# Designing a minibinder against a DUF1854 protein

A phenylalanine sits in a loop of our target, a DUF1854 domain-containing protein from Armatimonadota, and two helices of an 86-residue minibinder gather around its ring. The structures and binding outcomes that follow all come from computation, not from measurement.

Target: MSQESLGYVCADDVRAARVEGSTTLRVEVRDQFCVLSASIKRAFPGSNPNEYFSVVDGSGKEVFLLHRLEGLDSASRQLFAESLDRRYFTPKILRIASLKQDGGMWLFEVETQRGPTHFYVRNWRESAHEIAHDKLLILSIDGQRYVIPKVSEIDARSQAYLDEVY

Starting binder: SESEELKDEMLELVDDFEEDIESEDELEFLIEILFDKFAKYNPKLADKVPLMLMSIKQKFKSGKISIKEAVKELKKLVKEVFEELN

Modelled complex:
Amino acid sequence: MSQESLGYVCADDVRAARVEGSTTLRVEVRDQFCVLSASIKRAFPGSNPNEYFSVVDGSGKEVFLLHRLEGLDSASRQLFAESLDRRYFTPKILRIASLKQDGGMWLFEVETQRGPTHFYVRNWRESAHEIAHDKLLILSIDGQRYVIPKVSEIDARSQAYLDEVY
Amino acid sequence: SESEELKDEMLELVDDFEEDIESEDELEFLIEILFDKFAKYNPKLADKVPLMLMSIKQKFKSGKISIKEAVKELKKLVKEVFEELN
Repeated sequence: MSQESLGYVCADDVRAARVEGSTTLRVEVRDQFCVLSASIKRAFPGSNPNEYFSVVDGSGKEVFLLHRLEGLDSASRQLFAESLDRRYFTPKILRIASLKQDGGMWLFEVETQRGPTHFYVRNWRESAHEIAHDKLLILSIDGQRYVIPKVSEIDARSQAYLDEVY
Repeated sequence: SESEELKDEMLELVDDFEEDIESEDELEFLIEILFDKFAKYNPKLADKVPLMLMSIKQKFKSGKISIKEAVKELKKLVKEVFEELN
């Protein structure tokens, strides 16, 4: 399918409605088209979660971008926000309990706001990025993003573990 | 210059991914990192660059290009954006 140009739509032209029995939305763009079973995604979920939202049709095609939610009417904005809240969760790493190499990857065992968990990082240089002053975004091999909200405030033992991957 | 240092940093990053990228998740991560660096450097890029980045991702997801071809297109995009700033 060679639909070429993904473009922006003005929020003033957008109306969303709940589809009964479904978590998808009906999204109408005034005088242009309707996406009958839309999913809402963040274009940059780890680094810029509050700007640039993609409206995706039932086939998985990205149909248009919306810059910000604020221009939507209140009902549509609430539906978009609910859809995004159901899709996205980025655990916050509160401390690193252990770190070791396993099978050529780094195995992190961490404490998050939802309790202990573990994940593998394949290549630290590619998978870790400072996205704001003092904030570190980490991609695990399963595609889950983790964040250290303030690297300078993490405990000394966790900092020592971070020094090992660098 | 500051512009040339950022350009070199971004191209090196893309080269690293090109060597061993394996998954759509890694492509998406590269894309959001590239956007973050562009947006911090020049906020006026913010509207055009997201469309360019997402277009490359959609070509990959639709099967028109391989993951390595997508990374090569991202490299070309980085070069083109810095040329336009000049």

That phenylalanine is the target's Phe44. Each variant makes one substitution in the binder and is compared with the reference, the best design so far.

## 1. Lys57→Leu

What does Lys57→Leu do to affinity for the target?

Prediction: it leaves it about the same. Lys57, in the binder's third helix, forms a salt bridge with target Glu62, while leucine finds no lasting partner. The bridge appears dispensable, and we keep the starting design.

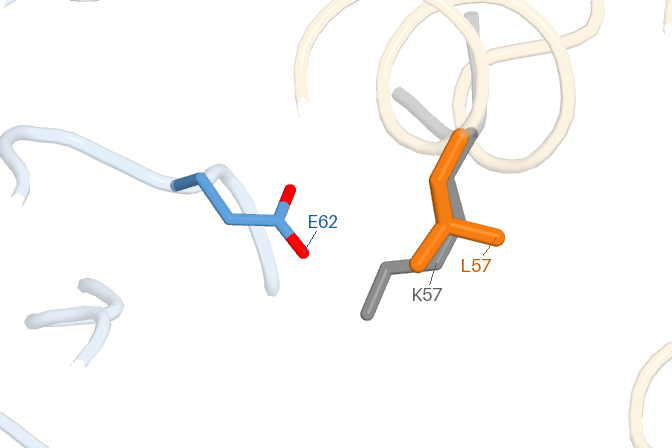
Lys57→Leu near target Glu62, with the old side chain gray, the new one orange and target residues blue. In every panel, a dashed line is a polar contact in that particular model; only those that persist from model to model count as bonds in the text.

## 2. Leu51→Tyr

What is the binding outcome of Leu51→Tyr?

Prediction: a large reduction. Leu51, also in the third helix, nestles against target Leu6, Gly7, Tyr8 and Leu65. Tyrosine loses Leu6 and Gly7, suggesting that a broad, flat ring fits this patch poorly.

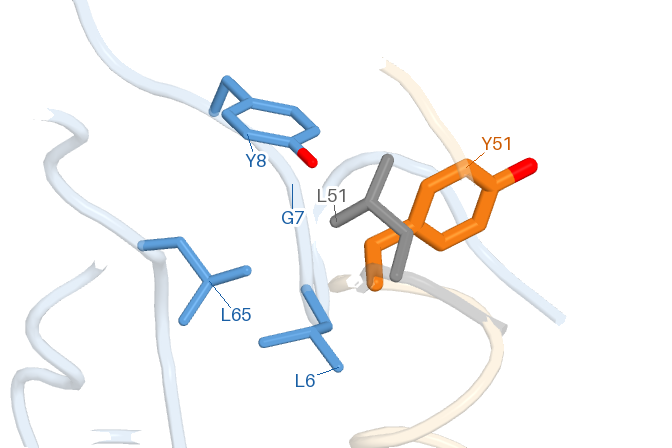
Leu51→Tyr with target Leu6, Gly7, Tyr8 and Leu65.

## 3. Leu53→Ile

Is the binder worse than the reference after Leu53→Ile?

Prediction: no, it binds about the same. Both side chains touch target Phe44 from the third helix. They match in size and greasiness, and moving the branch point seems to matter little.

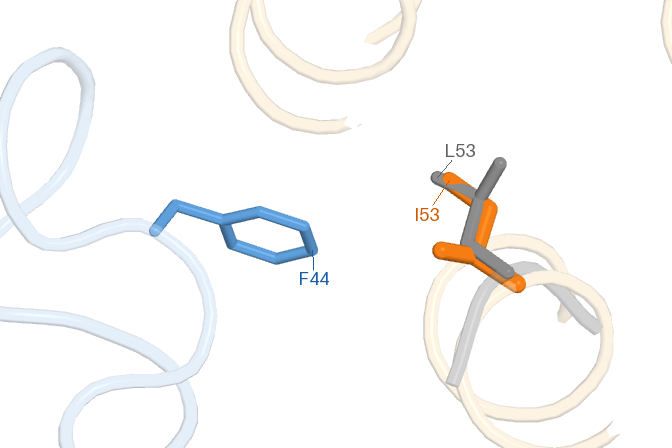
Leu53→Ile beside target Phe44.

## 4. Asp36→Glu

How does Asp36→Glu affect affinity?

Prediction: it reduces it. From the second helix, Asp36 touches target Ser47 and hydrogen-bonds to His129. Glutamate keeps Ser47 and reaches Ile131, but the hydrogen bond goes unreplaced. The extra carbon may leave its charged tip without a partner.

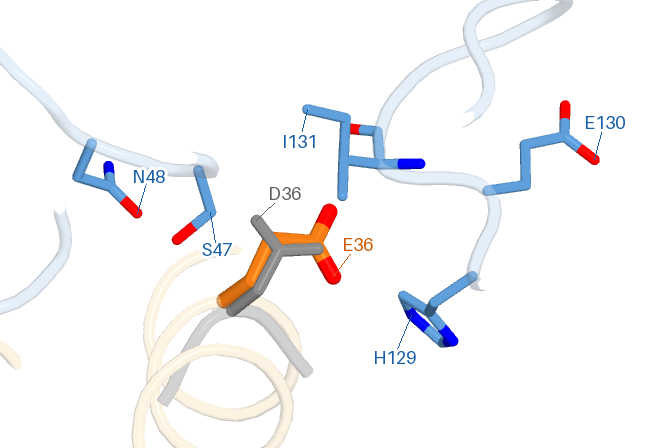
Asp36→Glu with target Ser47, His129 and Ile131.

## 5. Leu51→Phe

What comes of Leu51→Phe?

Prediction: a large reduction in binding. Phenylalanine retains target Leu6, Gly7 and Tyr8 but loses Leu65. It lacks tyrosine's hydroxyl and still fares badly, so the likely trouble in both variants is the ring itself.

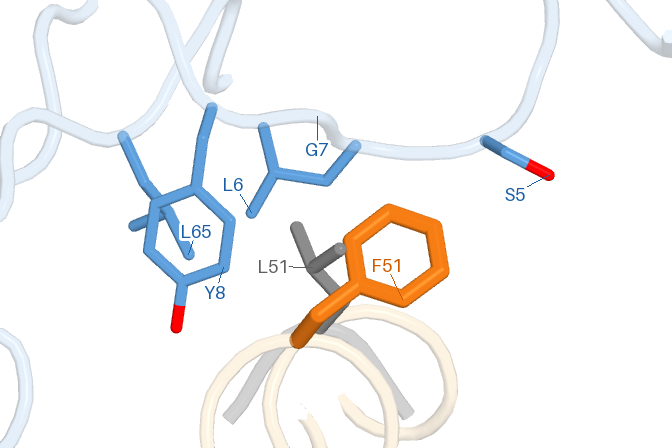
Leu51→Phe with target Leu6, Gly7, Tyr8 and Leu65.

## 6. Glu12→Tyr

Does Glu12→Tyr make this a worse binder than the reference?

Prediction: no, it binds much as before. Glu12, in the first helix, pairs with target Arg125, whereas tyrosine makes no persistent contact. The binder's Asp16 also pairs with that arginine, which may make Glu12 redundant.

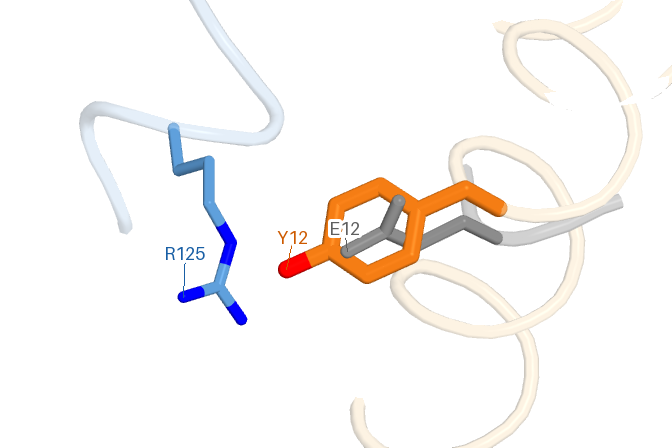
Glu12→Tyr near target Arg125.

## 7. Asp47→Trp

What does Asp47→Trp do to affinity?

Prediction: it leaves it essentially alone. Asp47, in the third helix, leans against target Tyr8 and hydrogen-bonds to it through the binder's backbone. Tryptophan drops the close packing but keeps that bond, which needs no particular side chain.

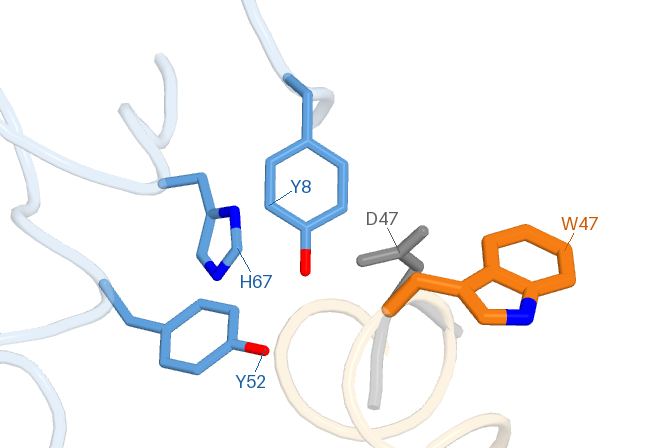
Asp47→Trp with target Tyr8, Tyr52 and His67.

## 8. Pro50→Trp

What is the outcome of Pro50→Trp?

Prediction: a large reduction in binding. Pro50, in the third helix, lies against target Phe44 and Tyr52. With tryptophan, no reliable bound arrangement emerges, so we cannot read new contacts. Probably the double ring has no room.

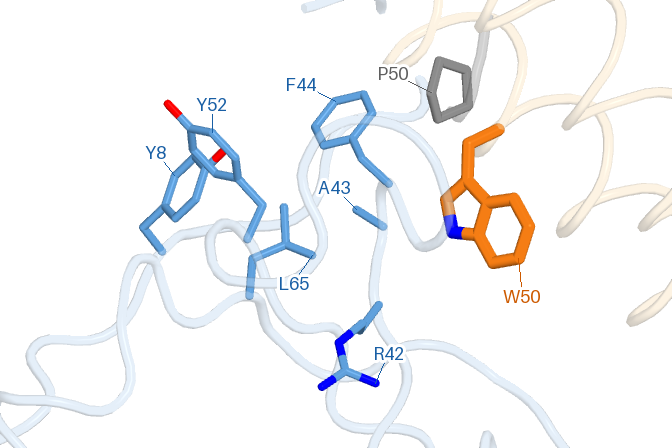
Pro50→Trp with target Tyr8, Phe44, Tyr52 and Leu65.

## 9. Phe29→Trp

Is binding worse than the reference's after Phe29→Trp?

Prediction: no, it is about the same. Phe29, in the second helix, covers target Ser127, Leu137 and Leu139. Tryptophan extends to Ala128, His129, Ile138 and Arg145 and hydrogen-bonds to the Glu126 backbone. Meanwhile, the binder's Ile31 loses target Phe44, so gains and losses may cancel. A wider footprint need not mean a better design.

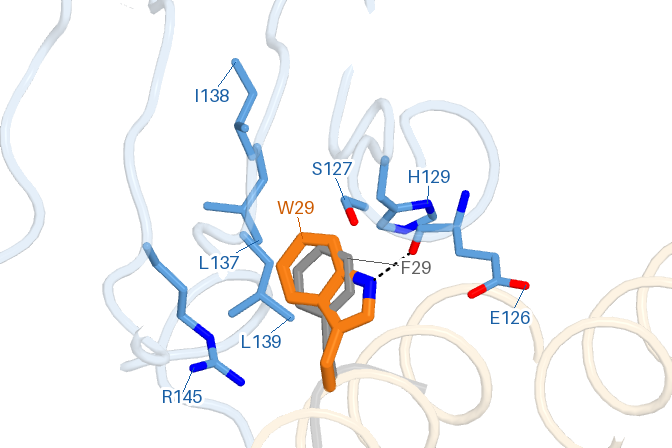
Phe29→Trp with target Glu126, Ser127, His129, Leu137 and Leu139.

## 10. Asp36→Asn

How does affinity respond to Asp36→Asn?

Prediction: it hardly moves. Asparagine keeps target Ser47 and, like glutamate, loses the His129 bond, but its amide hydrogen-bonds to the Ile131 backbone. A short side chain with a hydrogen-bond partner seems to matter more here than charge.

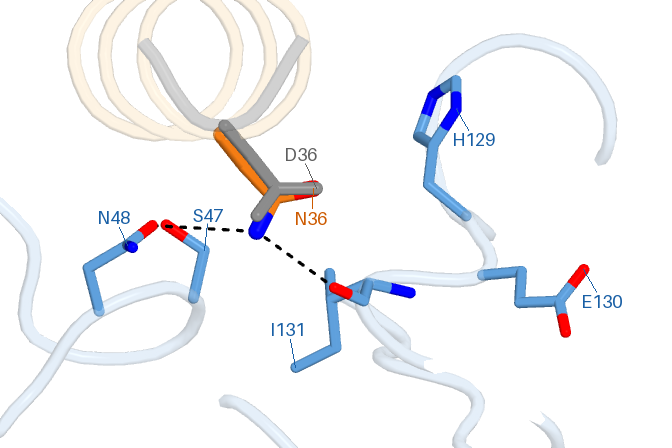
Asp36→Asn with target Ser47, His129 and Ile131.

## 11. Pro50→Ala

What is the binding outcome of Pro50→Ala?

Prediction: an improvement. Alanine keeps proline's contacts with target Phe44 and Tyr52, and the binder's Asp47 now touches Tyr52 too, although its Leu53 loses target Phe44 and its Met54 loses target Leu6. Alanine is small and restores the backbone NH that proline lacks, so the helix may settle more comfortably. This variant becomes the reference.

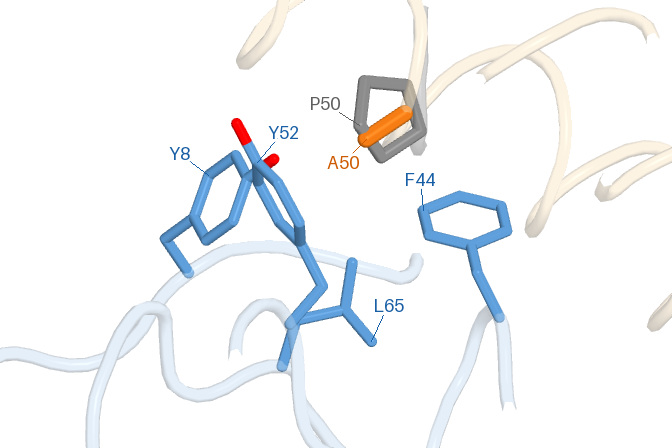
Pro50→Ala with target Tyr8, Phe44, Tyr52 and Leu65.

## 12. Glu32→Asp

Is the binder worse than the new reference after Glu32→Asp?

Prediction: yes, it binds worse. Glu32, in the second helix, touches target Phe44, hydrogen-bonds to the Gly46 and Ser47 backbone and forms a salt bridge with Arg145. Aspartate keeps all this and adds a bond to Ser47, so its contacts do not explain the decline. Perhaps the shorter chain strains to reach.

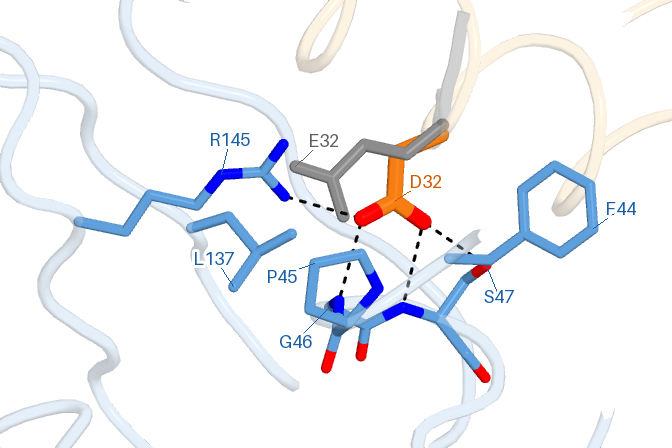
Glu32→Asp with target Phe44, Gly46, Ser47 and Arg145.

## 13. Ala50→Leu

What does Ala50→Leu do to affinity?

Prediction: it reduces it sharply. Alanine fits against target Phe44 and Tyr52, but leucine yields no trustworthy model of the complex. Together with the tryptophan result, this suggests a space that only compact residues fit.

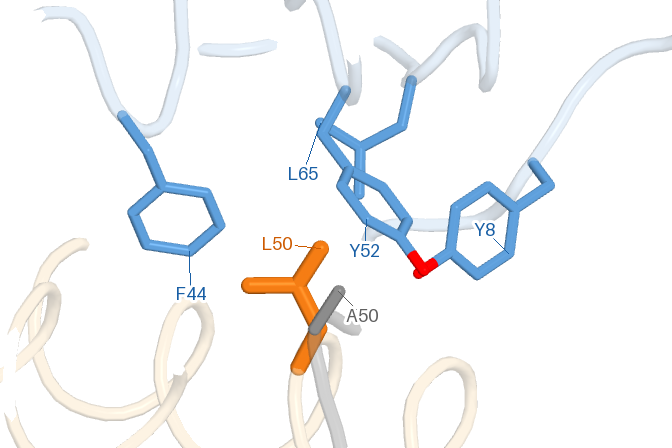
Ala50→Leu with target Tyr8, Phe44, Tyr52 and Leu65.

## 14. Lys61→Gly

What follows for binding from Lys61→Gly?

Prediction: no meaningful shift. Lys61, in the third helix, sits near another positive charge, target Lys41. Glycine removes that encounter and makes no regular contact itself. Any repulsion may be mild, since water screens exposed charges.

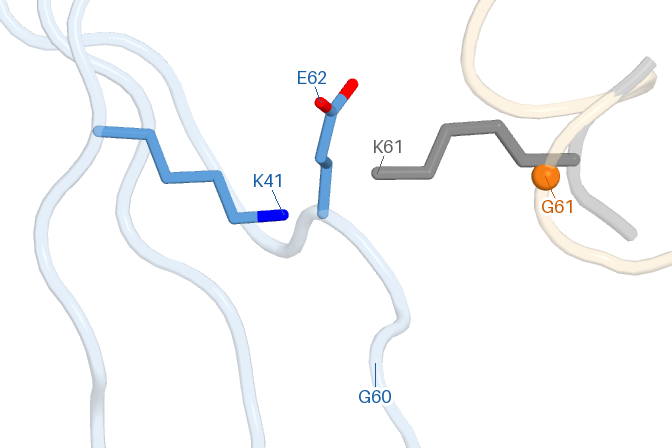
Lys61→Gly with target Lys41, Gly60 and Glu62.

## 15. Phe35→Met

Does Phe35→Met leave the binder worse than the reference?

Prediction: yes, it binds far worse. Phe35, in the second helix, rests against target Phe44, Asn48 and Tyr52. Methionine still reaches both aromatics but loses Asn48. A flexible chain probably cannot reproduce the broad, rigid face of a ring.

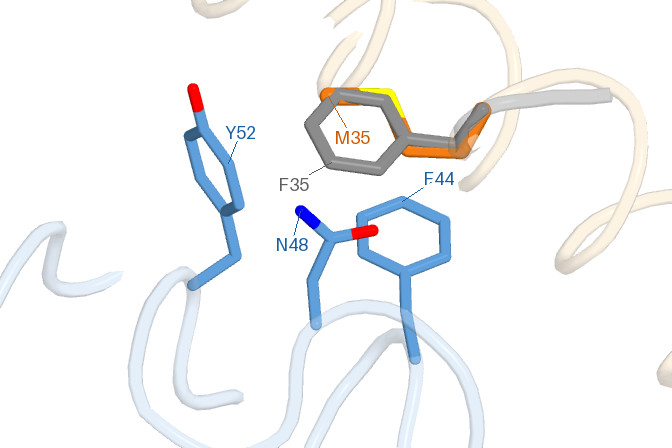
Phe35→Met with target Phe44, Asn48 and Tyr52.

## 16. Phe17→Tyr

How does Phe17→Tyr change affinity?

Prediction: very little. Phe17, in the first helix, lies against target Glu126. Tyrosine does too, adding a hydrogen bond to that residue's backbone. The bond may merely repay the cost of taking the hydroxyl out of water.

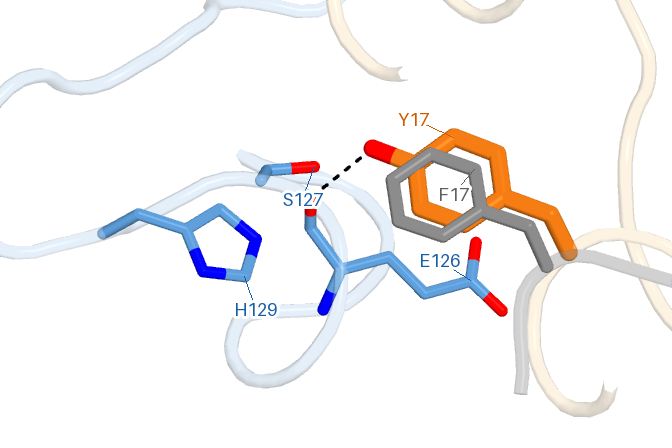
Phe17→Tyr with target Glu126, Ser127 and His129.

## 17. Asp25→Ile

What is the binding outcome of Asp25→Ile?

Prediction: an improvement. Asp25, in the second helix, touches only target Gly143, while isoleucine also reaches Leu139. A hydrocarbon side chain plausibly suits that leucine better than a charge does. The gain comes even though the binder's Asp20 loses its salt bridge and backbone hydrogen bond with target Arg122. This variant, which includes Ala50, becomes the reference.

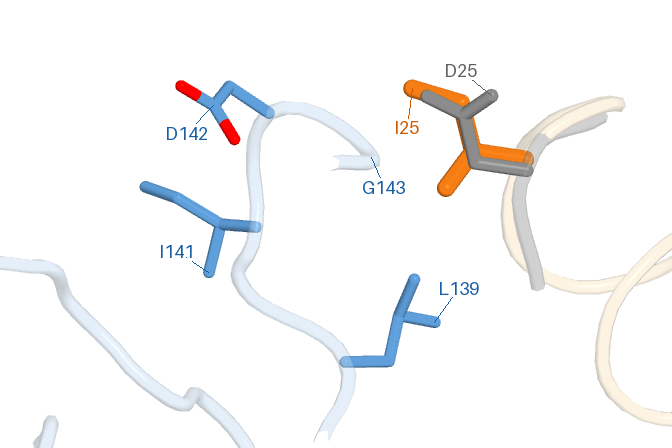
Asp25→Ile with target Leu139, Ile141, Asp142 and Gly143.

## 18. Gln58→Asn

Is the binder worse than the reference after Gln58→Asn?

Prediction: no, it binds about the same. From the third helix, both amides hydrogen-bond to the backbone of target Glu62, and asparagine also nudges against that residue. Either length seems adequate, and the reference stands.

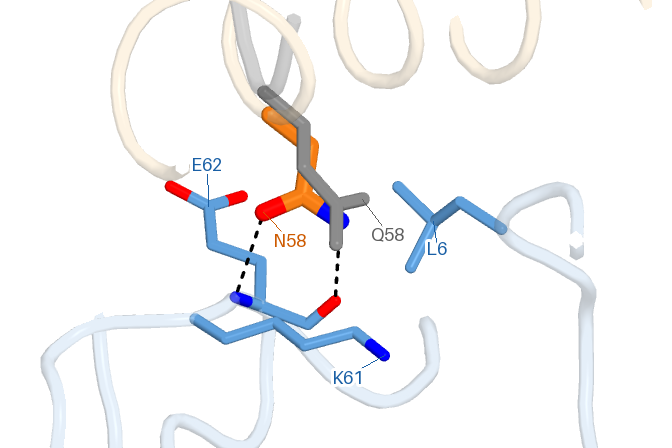
Gln58→Asn with target Leu6, Lys61 and Glu62.

## The resulting design

The best design carries Pro50→Ala and Asp25→Ile. It is predicted to bind better than the starting binder, and its interface is modelled with confidence.

Final binder: SESEELKDEMLELVDDFEEDIESEIELEFLIEILFDKFAKYNPKLADKVALMLMSIKQKFKSGKISIKEAVKELKKLVKEVFEELN

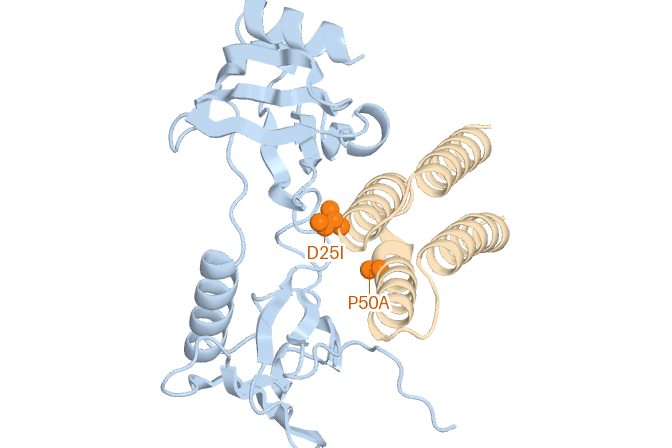
The final complex, with the target pale blue, the binder pale orange and the side chains of Pro50→Ala and Asp25→Ile as orange spheres.

## What does this target want?

The predictions favor a close fit around target Phe44 and Tyr52, with an aromatic ring at binder position 35 and a small alanine at 50. Beside them, they favor leucine at binder position 51, facing target Leu6, Gly7 and Tyr8. Near target Leu139, they favor hydrophobic isoleucine at binder position 25 and accept either phenylalanine or tryptophan at 29.

Among the binder's polar positions, length counts. Glutamate is favored at 32, reaching the target's Gly46–Ser47 backbone and Arg145, while 36 suits a short hydrogen-bonding residue, aspartate or asparagine. Binder positions 12, 17, 47, 53, 57, 58 and 61 tolerate the substitutions tried, with no clear predicted gain.

The changes to avoid in the binder, by these predictions, are bulk at 50, rings at 51, methionine at 35, a shorter acid at 32 and a longer one at 36.